The target is the gamma subunit of sarcosine oxidase, with this sequence: MSEPVSALGGAKTEALVTVEEMAPRGMIVLRGKLDDTAITGALEKVSGLAMPGQRGITVDGARRLAWMSPDEAMLILPRGDVSGAQADLTAALAGAHALVADLSDARASFRLSGEDAALREVLARLSPVDMHQTAFGPGMVRRTRLAQVAGAFWMPEVGVAELVTFRSVAQYAFDLLSVAARSPRVFA

We start from this 66-residue minibinder: GKYIFEVDFAVNGEKQPPEIVSIEVPDDVDDAEYIMEIAFKKAEKVLREKYGKNVKIDMMFFAKKV

Every structure and binding effect described here comes from computation, and none has been measured.

The binder meets the target mainly through its first helix and third strand. On the helix, A32, I35 and M36 gather around the target's P128, joined by Y3 from the first strand. The binder's E33 forms a salt bridge with target R143 and lies along T144 and R145, while its F40 rests against Q148. From a nearby loop, binder D30 pairs with target R55.

On the third strand, M60 and F62 lean on the target helix that carries L176, V179 and A180, and F61 meets target A147. The backbones of binder M59 and A63 hydrogen-bond to target Y172 and R125 respectively. Each mutant is compared with the reference, meaning the best design so far, which is initially this one.

Do A32Q, E33A and I35M together help or harm binding? They are predicted to harm it badly. The binder can no longer be placed reliably on the target, so there are no new contacts to inspect. Alanine cannot keep the salt bridge to target R143, and the other mutations change side chains beside target P128. Any of them could be responsible.

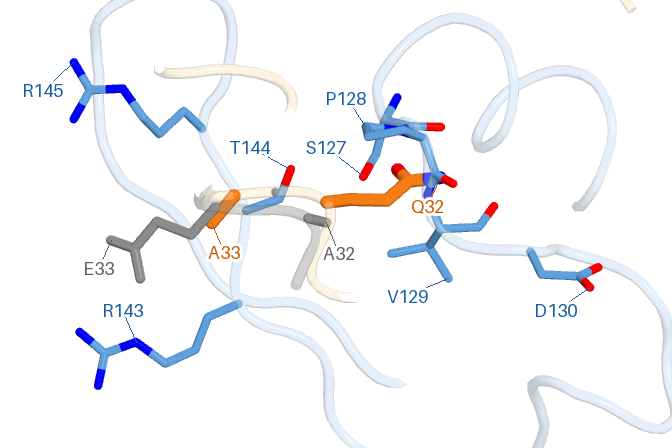
A32Q and E33A laid onto the reference pose near P128, R143 and R145, with old side chains in gray, new ones in orange and target residues in blue. These views use one predicted model apiece and draw its polar contacts as dashes; the text goes by what most predictions agree on, which may be fewer bonds.

Might the E33D mutant be expected to bind more poorly? Yes, much poorer binding is expected, and no dependable pose emerges. Aspartate keeps the negative charge but is one methylene shorter. Charge alone is evidently insufficient, and glutamate's length may be needed to reach target R143 while lying along T144 and R145.

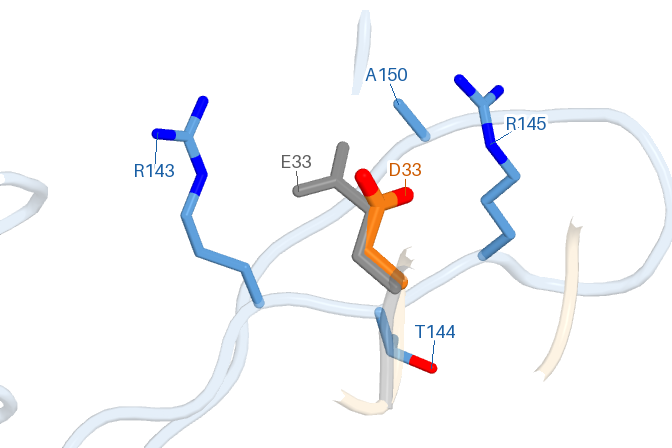
E33D with target R143, T144, R145 and A150.

How does E37W affect the bound state? The modelled complex is strongly destabilised and loses its defined arrangement. E37 only grazes target R145, so its contacts do not explain a loss this large. Perhaps the indole ring is too bulky here, or the acid is useful near the target's arginines.

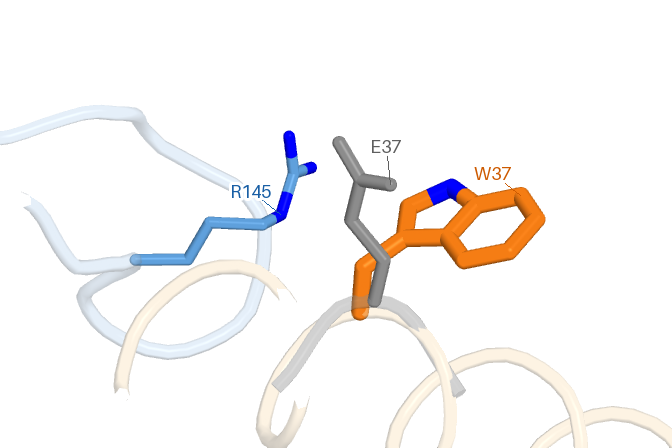
E37W laid onto the reference pose beside target R145.

Is the binder improved by A32E, E33Y and K65F? It appears not; predicted binding worsens sharply, with no trustworthy pose. A charged side chain replaces the methyl group against target P128 and T144, and tyrosine removes the charge that pairs with R143. K65 has only glancing contacts, but its part cannot be separated from the others.

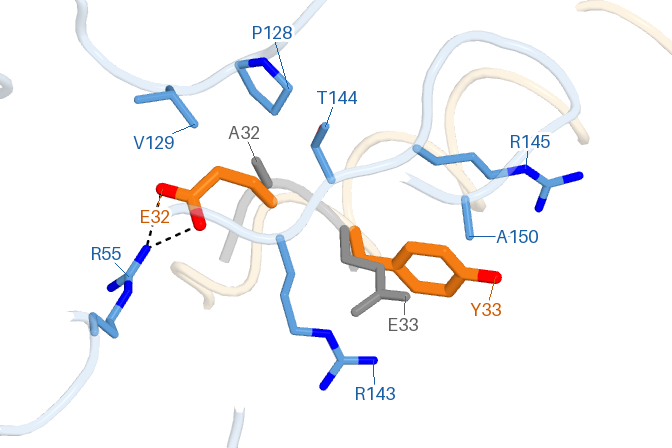
A32E and E33Y with target residues including P128, R143, T144 and R145.

Would Y3T make the binder worse or better? Far worse, by prediction, and its position on the target becomes uncertain. Y3 lies against target P128, and aromatic rings are good partners for proline. Threonine probably cannot cover the same surface, though the tyrosine may also support the binder's own fold.

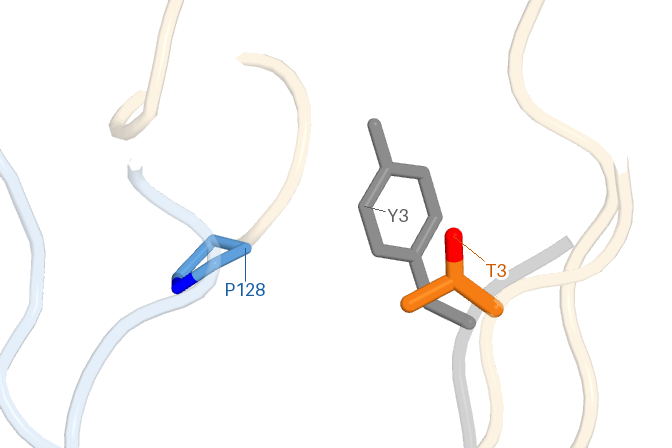
Y3T beside target P128.

What happens to predicted affinity with A32M, M36W and F61W? It falls steeply, and no convincing complex forms. All these side chains grow where the binder already touches the target: A32 at P128 and T144, M36 at P128 and R145, and F61 at A147. Crowding is a plausible cause, though we cannot say where.

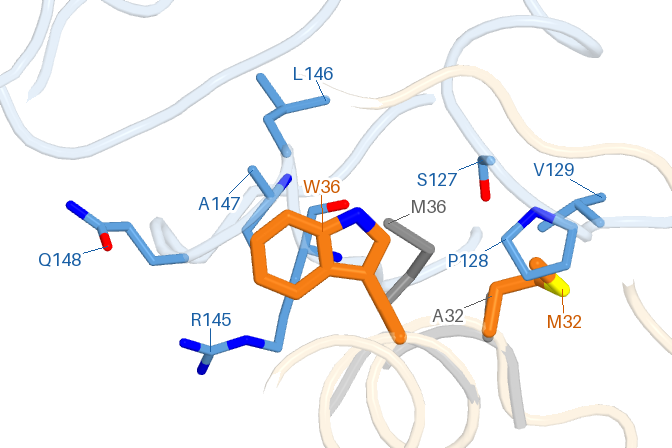
M36W and A32M laid onto the reference pose near target P128, R145 and A147.

Are Y3R, A63P and K64V a help or a hindrance? A severe hindrance in the prediction, which settles on no clear pose. Proline has no amide hydrogen and restricts the backbone, so it could disrupt the pairing of A63 with target R125. The mutant also loses the aromatic ring at target P128 and the lysine lying against F187.

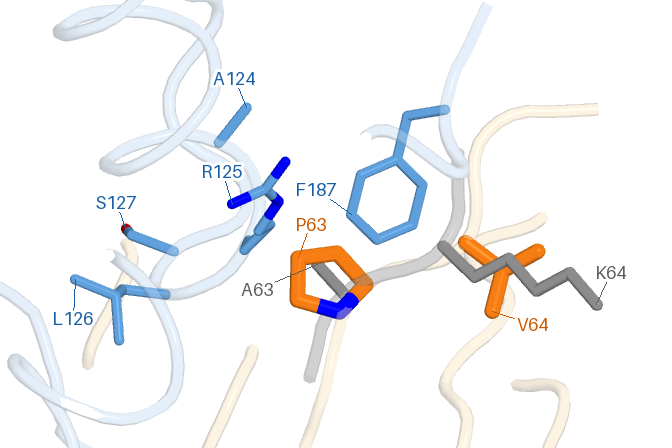
A63P and K64V laid onto the reference pose near target A124, R125 and F187.

Should we expect weaker binding from Y3F, A32W and F40K? Yes, much weaker, with no reliable placement. Y3F removes only a hydroxyl, whereas A32W brings a large ring up to target P128 and T144, and F40K swaps the ring against Q148 for a charged chain. The latter changes look more disruptive, but this mutant does not clear Y3F.

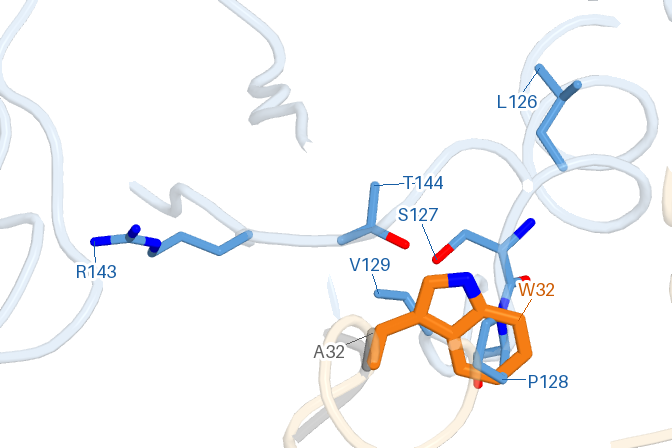
A32W laid onto the reference pose near target P128, V129 and T144.

What do E33M, E37A and A63F do to the bound state? They are computed to destabilise it greatly, leaving the pose unresolved. The helix loses acids facing target R143 and R145, and methionine offers length without charge. Phenylalanine also adds bulk where the strand pairs with target R125, so there are several possible causes.

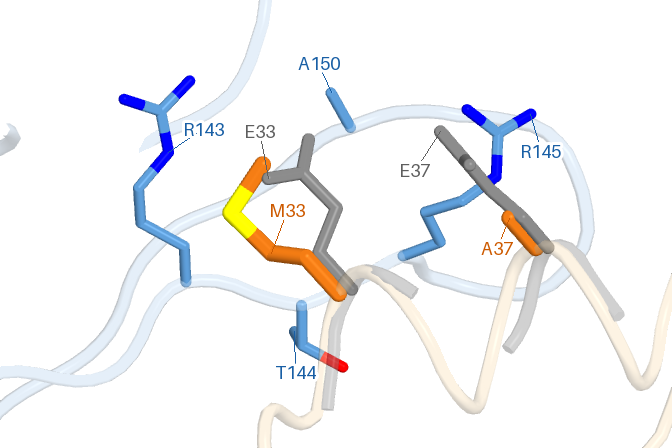
E33M and E37A laid onto the reference pose by target R143, T144 and R145.

Does E33Q improve the binder? It appears not; predicted binding worsens, though less drastically than with aspartate. Glutamine still lies against target R143 and T144, and hydrogen-bonds to R143 through both side chain and backbone. However, the salt bridge and the contact with R145 are gone. Taken with E33D, this suggests that the position needs both reach and negative charge.

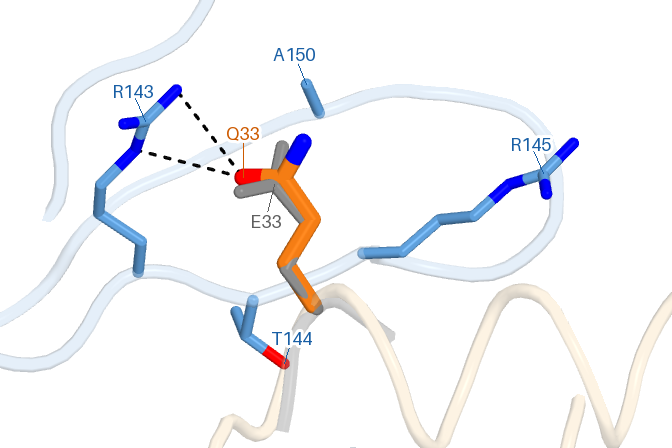
E33Q with target R143, T144, R145 and A150.

Would E33M, F62L and A63G leave the binder better off or worse? The prediction is much worse, without a credible pose. The bridge to target R143 is again impossible, leucine offers less surface to L176, V179 and A180, and glycine may loosen the strand beside R125. Their separate costs are unknown.

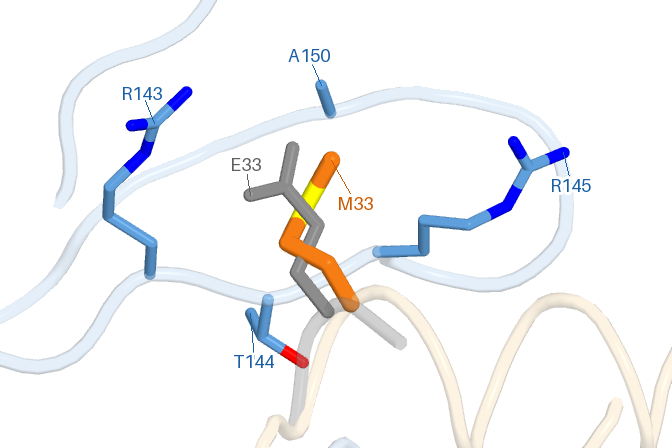
E33M with target R143, T144, R145 and A150.

How does predicted affinity respond to A63T? It rises. Threonine keeps the backbone hydrogen bond and contact that alanine has with target R125. It adds a hydrogen bond to the backbone of A124 and reaches S127 and P128. A modestly larger side chain with a hydroxyl seems to suit this edge of the site in this pose. The A63T mutant becomes the reference.

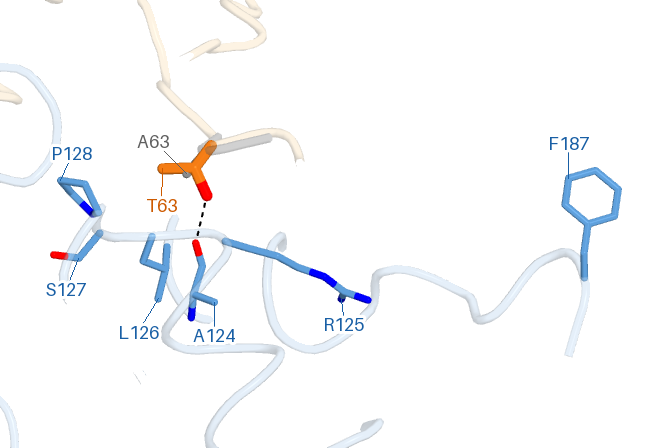
A63T with target residues including A124, R125, S127 and P128.

Do A32D, T63L and K64G help or harm? Together they are predicted to help, and the binder shifts on the target. D32 stays against target P128, exchanges T144 for V129 and forms a salt bridge with R142. L63 gives up threonine's hydrogen bonds and only brushes target R185, while position 64 has no lasting contact before or after.

Elsewhere, binder D30 gains a backbone hydrogen bond to R55, E33 gains a salt bridge with R145, and E37 settles against R145. The new pose may more than repay what position 63 loses, but no single mutation can take the credit. All three carry forward into the new reference.

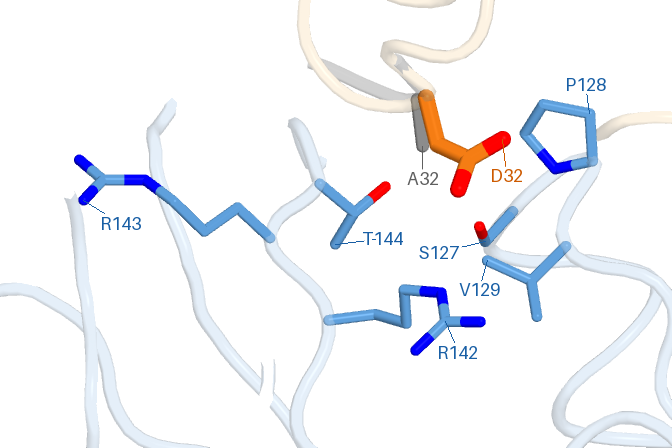
A32D with target residues including P128, V129, R142 and T144.

Might D32A, F40W and L63V weaken binding? No; this mutant is expected to bind better. The restored A32 returns to target P128 and T144 and gives up the bridge to R142. W40 meets A147 and Q148 as phenylalanine does, and V63 merely skims F187. The recently gained D30 backbone bond and E33 bridge to R145 disappear, as does E33's close packing against R143.

The contacts alone do not explain the gain. The broader ring may cover its patch better, or valine may favor the strand conformation. This mutant is now the reference.

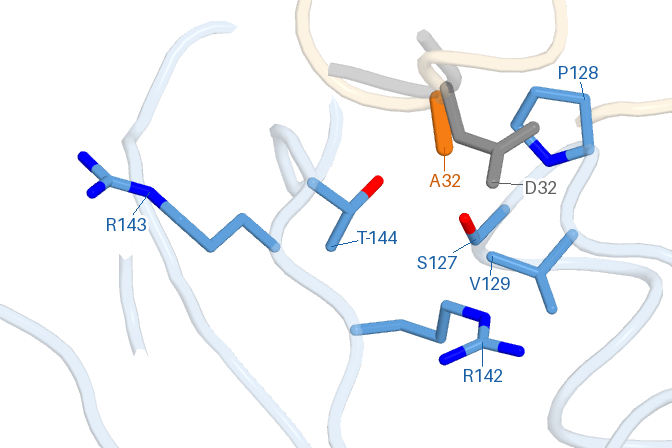
D32A with target residues including P128, V129, R142 and T144.

What is the impact of M59V on the bound state? It is predicted to be destabilised. In the current pose, M59 stretches across D175, L176 and V179 on the target helix, whereas valine reaches only L176. Binder F61 also gains contact with L126 while losing A180. A short, branched side chain seems unable to replace methionine's long, flexible one.

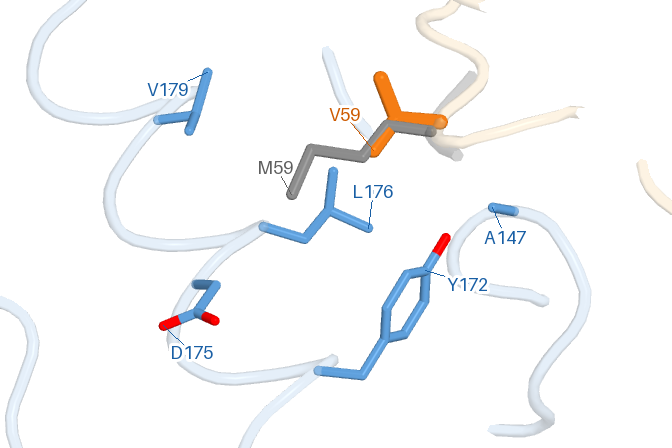
M59V with target residues including D175, L176 and V179.

Is the reference improved by D30E, E33Q and F61L? It appears not; computed binding is far worse. E30 keeps its charge but loses the salt bridge to target R55 and finds no stable partner. Q33 loses the bridge to R143 and retains only T144. L61 still meets R125 and L176 but falls short of V179 and A180. Both charge pairing and hydrophobic cover suffer, and the losses probably add up.

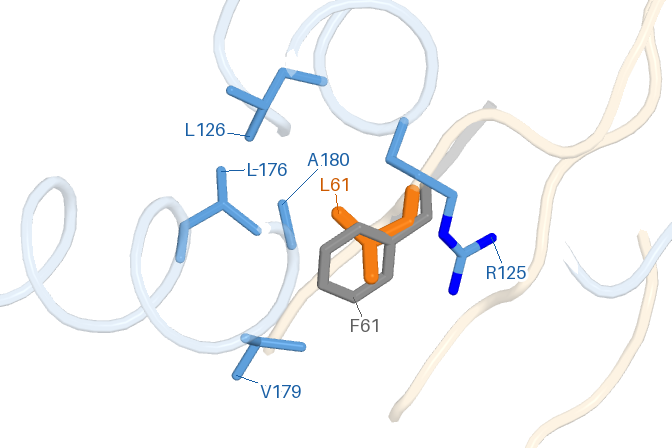
F61L with target R125, L126, L176, V179 and A180.

Would E37M, W40Y and F61M make binding worse or better? Worse, according to the prediction. Each new side chain keeps its predecessor's target neighbors: M37 grazes R145, Y40 meets A147 and Q148, and M61 spans R125, L176, V179 and A180. Binder E33 even gains packing and a backbone hydrogen bond with R143, although M59 loses D175. These contacts explain little, but a smaller ring at 40, no ring at 61 or the lost charge at 37 could each matter.

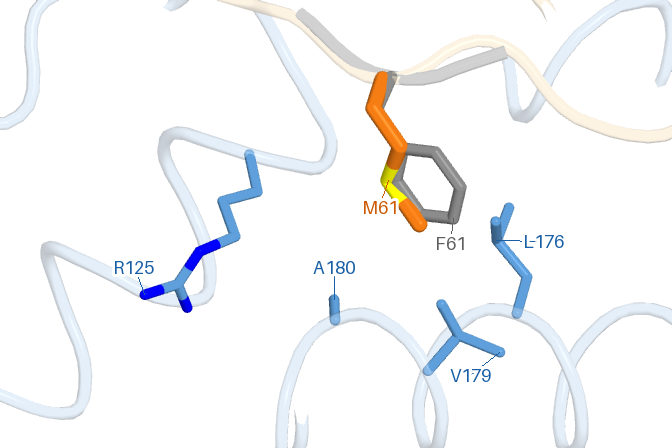
F61M with target R125, L176, V179 and A180.

Where does predicted affinity go with D58F, M59Q and V63L? It falls a long way. F58 keeps the hydrogen bond to target Y172, which uses the backbone, and L63 stays at the fringe near F187. The clearest change is that Q59 retains only L176, losing D175 and V179 just as valine does. Its polar amide may suit this surface poorly, though the other mutations could share the blame.

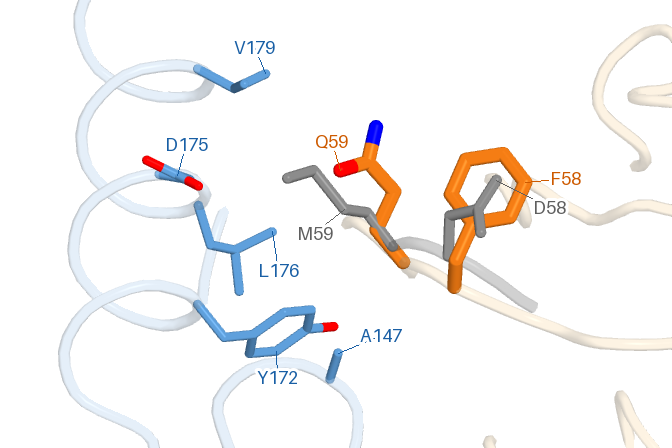
M59Q and D58F with target residues including Y172, D175, L176 and V179.

The best design overall is the reference reached with D32A, F40W and L63V: GKYIFEVDFAVNGEKQPPEIVSIEVPDDVDDAEYIMEIAWKKAEKVLREKYGKNVKIDMMFFVGKV

It differs from the start by F40W, A63V and K64G, and is predicted to bind far better, with a confidently modelled interface. Its third strand has slipped by about one residue along the target. D58 now bonds to Y172, F61 covers the helix patch that F62 held, and F62 pairs with the backbone of R125. Binder E6 also forms a salt bridge with R125.

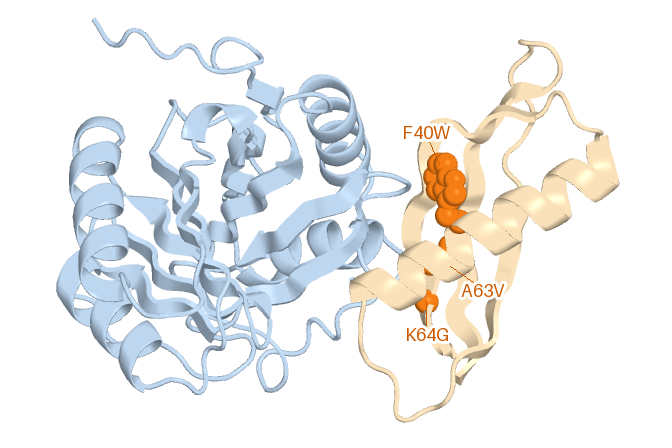
The whole final complex, with the target in pale blue, the binder in pale orange and side chains that differ from the start as orange spheres.

So what does this target want from a binder? The predictions favor acids placed to meet its arginines, most clearly glutamate at binder position 33 against R143, with D30 and E6 serving R55 and R125. Around target P128 they favor a largely nonpolar cluster of Y3, a small A32, I35, M36 and F62. Against the target helix they favor a long hydrophobic side chain at 59 and phenylalanine at 61, with tryptophan at 40 beside A147 and Q148. The evidence for 30, 32, 40 and 61 comes only from combined mutations, and E6 and F62 are untested in the final pose.

The strand's backbone should stay free to bond with target Y172 and R125, while the side chain preferred at 63 seems to depend on the pose. The predictions argue against shortening or neutralising E33, shrinking Y3 or M59, putting tryptophan at 37 and, more tentatively, adding bulk at 32.